# Engineering a nanobody against SecB

An exposed β-strand beside helices poses two chemical problems: its backbone needs hydrogen-bond partners in the correct geometry, and the surrounding mixture of oily and charged side chains needs a complementary surface. Here a nanobody meets such a site on the protein-export protein SecB of *Paramagnetospirillum magneticum*. All structures are modeled, and the effects on binding are estimates that no experiment has tested.

Target sequence: MTDAQTPSEDLPQLQVNMQYIKDLSFEIPGAPHSFIEMQGKNPEIPIHVDVNVGNVGANAYEVVLHLKIEALLDGKALFILELAYAGVFTLNLPEEQIHPVLLIECPRLLFPFARNIVADMTRDGGLPPLLLQPLDFVELYRARAAEMNAQQGQA

Starting nanobody: AVQLQASGGGFVQPGGSLRLSCAASGFTFGLNMMGWFRQAPGKEREFVSAIWTSDGFTYYADSVKGRFTISRDNSKNTVYLQMNSLRAEDTATYYCAAADYASSYPGREEKYDYWGQGTQVTVSS

Structure prediction before any mutation:
Amino acid sequence: MTDAQTPSEDLPQLQVNMQYIKDLSFEIPGAPHSFIEMQGKNPEIPIHVDVNVGNVGANAYEVVLHLKIEALLDGKALFILELAYAGVFTLNLPEEQIHPVLLIECPRLLFPFARNIVADMTRDGGLPPLLLQPLDFVELYRARAAEMNAQQGQA
Amino acid sequence: AVQLQASGGGFVQPGGSLRLSCAASGFTFGLNMMGWFRQAPGKEREFVSAIWTSDGFTYYADSVKGRFTISRDNSKNTVYLQMNSLRAEDTATYYCAAADYASSYPGREEKYDYWGQGTQVTVSS
């Protein structure tokens, strides 16, 4: 039996136990006219990213990568896609490393799968497939803190 | 069931300080985030501060940044809000909240699963 209070060299520092779509929604509110309206145009595609983390067992965590994608032309939504893509991870790490791994490494591991789901959903929706650029989760971690402070200060 | 008890409110002069406490009771193994909101009469409840319980990462509303400090003591399942340089605008009922899931958007009320009854802070002019 390994020492449960310290990381063991015999156990992986990070283990992916499972991955799944926790929630997915997709709509094109102005169809069919929106397909005509977007022809030859480049809509804005803001992407809202949120990471939620819950402890679901001894050293086991559910990490949920939330993506909300709203394609906008002149402020009007052409399509809306919301995805909650999740994984359950076991961490065998010192306590001070748990938070950065859960917010940076775990969503980085989930992102390629979420990116493919987004591309497939837009393609099946009759749109050019949306291929998300890689995200810098270190930068998103810092931007999350700054963005939250700014939003609360303006309310 | 998780219960939150907020305390430490009171009357204070402008420029003064108060320290609020929020103790969580019940099973708290799954609590990953705790935070503070406030509501002045006739206004909507607004975010003040939050902390991730695992490593102490903190968030602050711009209106309190530099004046308020959130901290935690995991051995006591308690978070604290040290409020310095208090202003009349800080007068409100302060509510403690907690969530099973920590969020990178802790200012949204829907992210919190449990709410305390609140403690009154009054900054007299």

Numbering runs sequentially along each chain rather than by an antibody scheme. Each design is made from, and compared with, the working design, meaning the best so far. Swaps are always in the nanobody.

## Design 1: W52G/Y105F

Combining W52G in CDR2 with Y105F in CDR3 has a positive predicted effect. Glycine gives up the tryptophan's packing against SecB V53, H99 and L103. Phenylalanine lacks the tyrosine's hydrogen bonds to target R144 and E147, and lies against D50 and L140.

The nanobody shifts, and its N32 gains a hydrogen bond to the target's N55 backbone. Removing the bulky indole may permit better seating, although neither swap is tested alone. Both enter the working design.

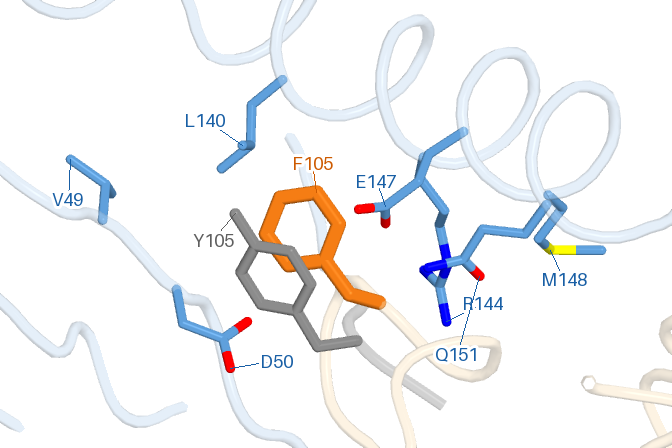
Y105F, with the old side chain gray, the new one orange, and target residues including D50, L140, R144 and E147 blue. Each close-up shows one of several predicted models, with close polar atoms joined by dashes; some don't hold up in repeat predictions, and the text doesn't count them.

## Design 2: R108Y

The CDR3 swap R108Y is predicted to be severely damaging. Arginine rests against SecB E147 and forms a salt bridge that neutral tyrosine cannot reproduce. The variant has no reliably modeled binding position, so the lost charge pairing is only a plausible cause.

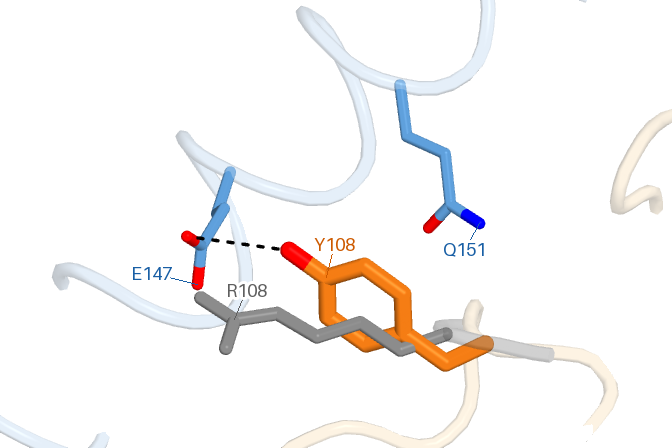
R108Y beside target E147 and Q151.

## Design 3: S54I/S104I/E110D

With S54I in CDR2 and S104I/E110D in CDR3, the nanobody comes out ahead in the prediction. Where S54 touched SecB N55, isoleucine reaches V53, G54, Y61 and L102. At position 104, serine's hydrogen bonds to target D50 give way to packing against V51, L103, L140 and Y141, while the backbone pairing with V51 survives.

Neither acid at position 110 makes a lasting contact. Burial of nonpolar surface by the isoleucines is therefore the likely benefit, though individual contributions are unresolved. All three swaps are carried forward.

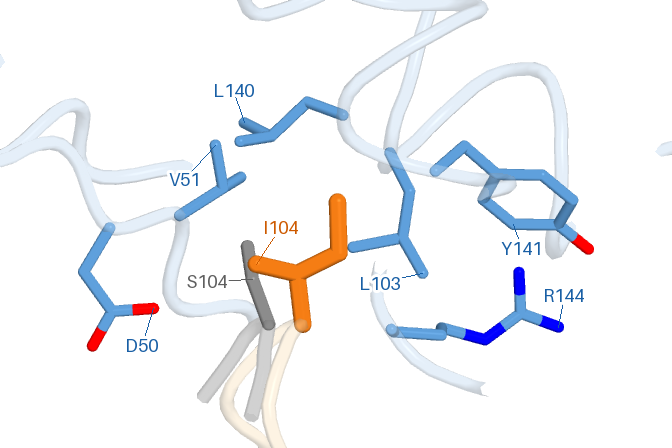
S104I among target D50, V51, L103, L140, Y141 and R144.

## Design 4: A102L

A102L, in CDR3, is predicted to be tolerated, leaving the standing essentially unchanged. Either residue pairs its backbone with SecB V53, and leucine adds packing there. Elsewhere, contacts are both gained and lost, with nanobody I54 parting from target L102, for example. These changes may cancel out, and the working design keeps alanine.

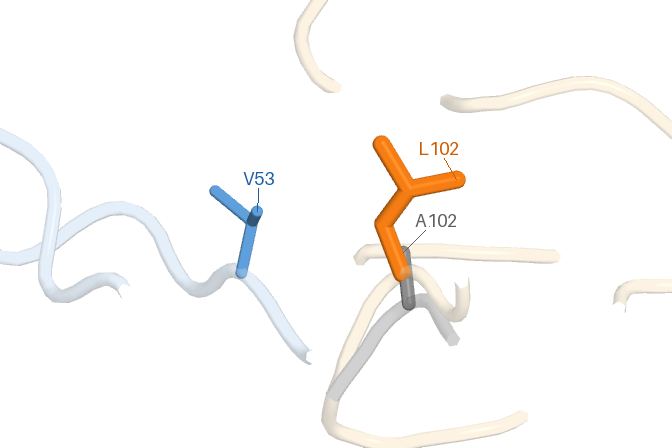
A102L next to target V53.

## Design 5: D55E

Lengthening a CDR2 acid through D55E is predicted to be advantageous. Aspartate lies against SecB H99, whereas glutamate meets E95. Neighboring negative charges should repel, so this contact does not explain the gain. The benefit may be indirect, since nanobody F57 now also reaches target V53 and L102. E55 joins the working design.

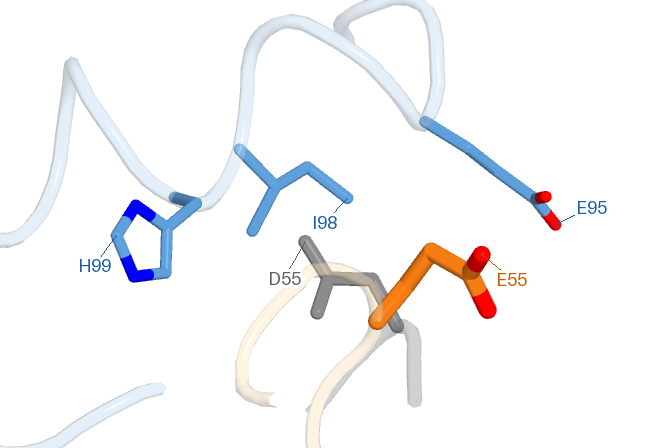
D55E with target E95, I98 and H99.

## Design 6: Y101F/F105Y/P106W

The CDR3 combination Y101F/F105Y/P106W is far inferior by the score. In the working design, Y101 hydrogen-bonds to SecB K22 and E62, F105 lies against target L140, R144 and E147, and P106 meets target M148. The swaps remove a bonding hydroxyl, add one elsewhere and replace a compact, rigid residue with a large one. Any could contribute, and no dependable complex emerges to distinguish them.

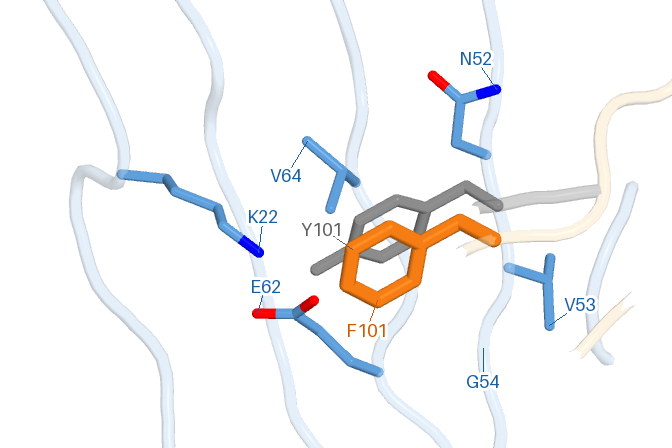
Y101F near target K22, N52, V53 and E62.

## Design 7: G56Q

For G56Q in CDR2, the predicted effect is strongly negative. Glycine only grazes SecB H99, and the variant's placement is uncertain, so contacts explain little. Glutamine may lack room, or the loop may need backbone angles that glycine adopts most easily.

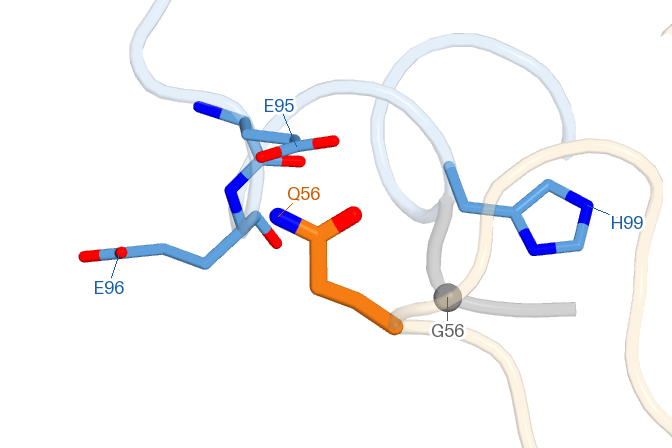
G56Q alongside target E95, E96 and H99.

## Design 8: I54M/Y59W/K111R

Joining I54M/Y59W in CDR2 to K111R in CDR3 puts the design far behind in the prediction. Beforehand, I54 fits against SecB N55, Y61 and L102, Y59 hydrogen-bonds to target H99, and K111 forms a salt bridge with target D50. Each swap preserves broad chemical character but alters shape, suggesting that geometry matters. Without a trustworthy model of the complex, no single swap can be blamed.

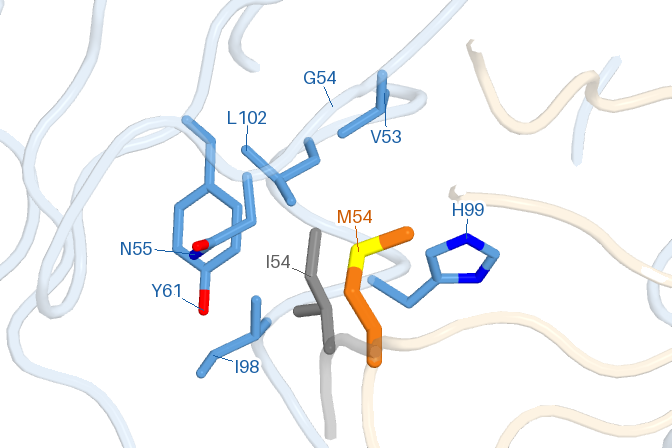
I54M amid target residues including N55, Y61 and L102.

## Design 9: I104Y/R108D

The CDR3 pair I104Y/R108D is predicted to be highly damaging. Tyrosine still touches SecB V51, L103 and L140 and makes new hydrogen bonds, but loses isoleucine's backbone pairing with V51. Reversing the charge at position 108 removes the salt bridge to target E147. The nanobody also moves, separating its N32 and I54 from target N55. The new contacts apparently cannot repay these losses.

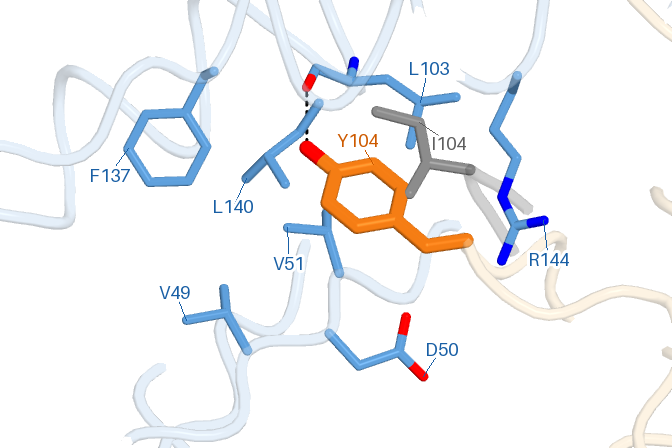
I104Y among target residues including D50, V51, L103, L140 and R144.

## Design 10: P106I/G107F/E109T

A large negative effect is predicted for P106I/G107F/E109T, all in CDR3. Originally P106 rests on SecB M148, G107 just brushes that methionine, and E109 has no persistent partner. The variant cannot be placed with confidence. Because proline restricts a backbone and glycine permits unusual turns, replacing both may distort the loop.

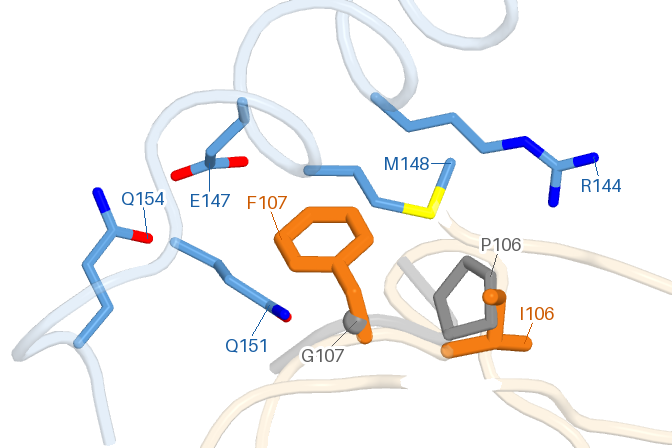
G107F and P106I near target R144, E147, M148 and Q151.

## Design 11: Y101T/E109K

Y101T/E109K, also in CDR3, comes out far behind in the prediction. Tyrosine spreads across SecB N52, V53 and G54 and hydrogen-bonds to K22 and E62, while the much shorter threonine merely skims N52 and V53. Position 109 has no stable contact before or after. Losing the tyrosine is the likelier cause, although the charge reversal could also count.

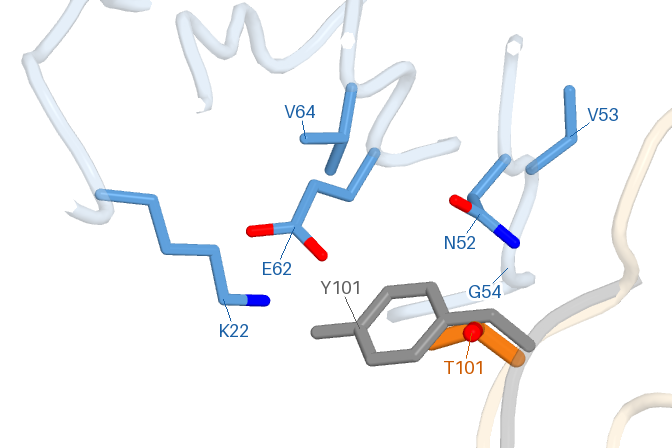
Y101T with target K22, N52, V53, G54 and E62.

## Design 12: F57S/F105M

Replacing two aromatic rings through F57S/F105M gives a greatly inferior design by the score. F57 in CDR2 covers SecB V53, H99, L102 and L103, while F105 in CDR3 lies along the target helix bearing L140 and R144. Serine is probably too small and polar for the first patch, and flexible methionine may fit the second less well. The variant's binding position is too uncertain to confirm either idea.

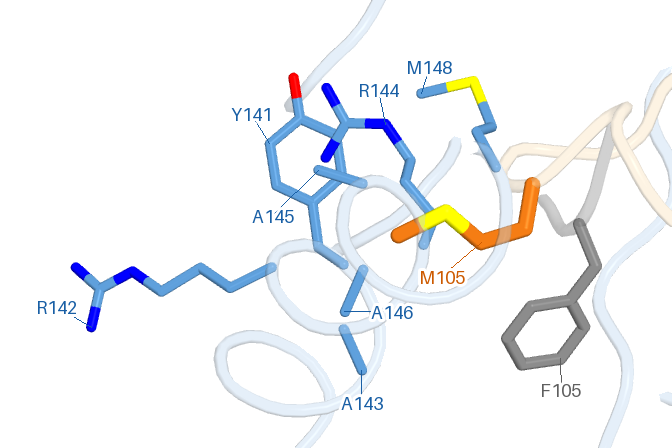
F105M laid onto the working design's pose, near target Y141, R144 and M148.

## Design 13: I54R

On its own, the CDR2 swap I54R has a strongly negative predicted effect. Arginine touches and hydrogen-bonds to SecB Y61 but abandons N55 and L102. The nanobody shifts, with its E55 leaving target E95 and its F57 leaving target V53. A long, charged side chain seems poorly suited to this partly nonpolar spot.

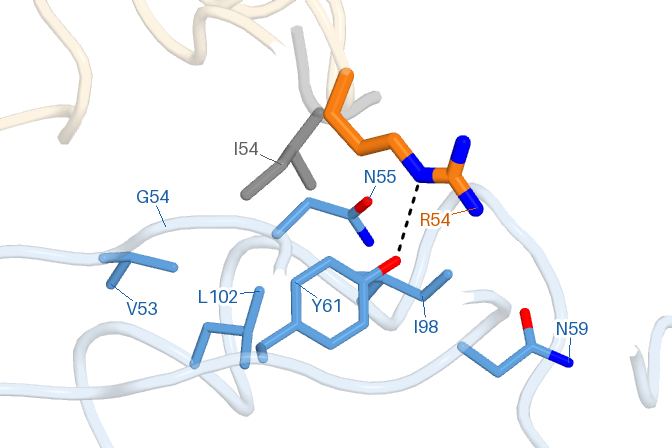
I54R beside target residues including N55, Y61, I98 and L102.

## Design 14: F57V/Y101N

F57V in CDR2 together with Y101N in CDR3 is predicted to be very damaging. Valine remains hydrophobic but offers less surface than phenylalanine to the SecB patch around L102. Asparagine can hydrogen-bond but probably lacks tyrosine's reach toward target K22 and E62. Both explanations are inferences, as no convincing arrangement of the complex is found.

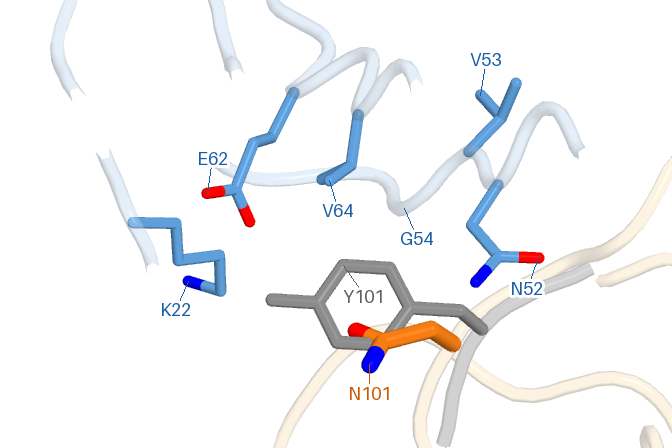
Y101N superimposed on the working design's pose, with target K22, N52, V53 and E62.

## Design 15: I54L

Exchanging isomers in CDR2 with I54L is inferior by the score. Leucine keeps the contact with SecB Y61 but loses N55 and L102, and nanobody F57 slips away from target V53 and L102. Since size and hydrophobicity hardly change, isoleucine's branch near the backbone probably gives the better fit. The working design retains I54.

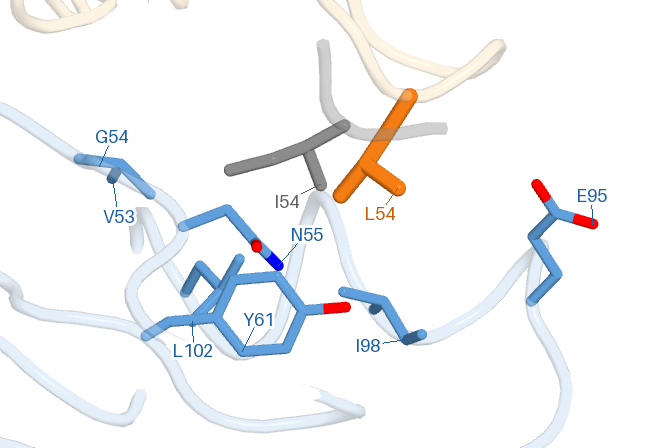
I54L among target residues including V53, N55, Y61 and L102.

## The resulting nanobody

The best overall is design 5, which carries W52G/S54I/D55E/S104I/Y105F/E110D. It stands far ahead of the starting nanobody in the prediction, with a confidently modeled interface.

Final sequence: AVQLQASGGGFVQPGGSLRLSCAASGFTFGLNMMGWFRQAPGKEREFVSAIGTIEGFTYYADSVKGRFTISRDNSKNTVYLQMNSLRAEDTATYYCAAADYASIFPGREDKYDYWGQGTQVTVSS

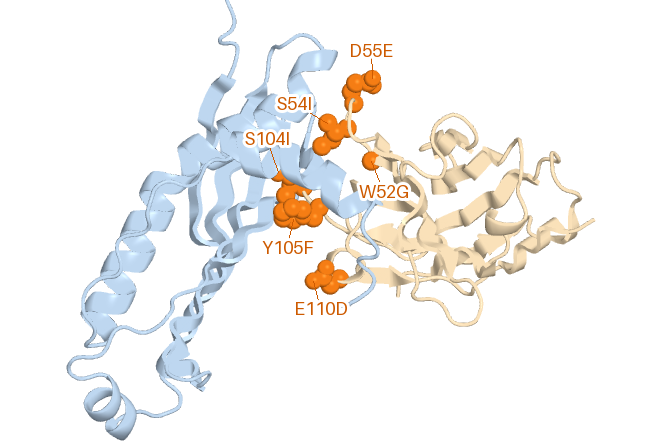
The whole final complex, with SecB pale blue, the nanobody pale orange, and side chains that differ from the start as orange spheres.

## What SecB asks of a binder

The predictions favor a CDR3 whose backbone at positions 102 and 104 pairs with SecB V53 and V51. Alanine suffices at 102, while isoleucine at 104 reaches the target's nonpolar L103, L140 and Y141. In CDR2, they favor β-branched isoleucine at 54 and an aromatic ring at 57, both against target L102, in a loop that also carries G52 and E55.

Around this core, the preferred design uses Y101 to bond to target K22 and E62, and Y59 to bond to target H99. Its F105 and P106 lie along the target helix, and its positive R108 and K111 face target E147 and D50.

Single swaps argue against arginine or leucine at 54, glutamine at 56 and tyrosine at 108. Combined swaps warn, less specifically, against shrinking the rings at 57 and 101, placing tyrosine at 104, or adding bulk at 106 and 107. In these models, a side chain needs a suitable shape as well as suitable chemistry.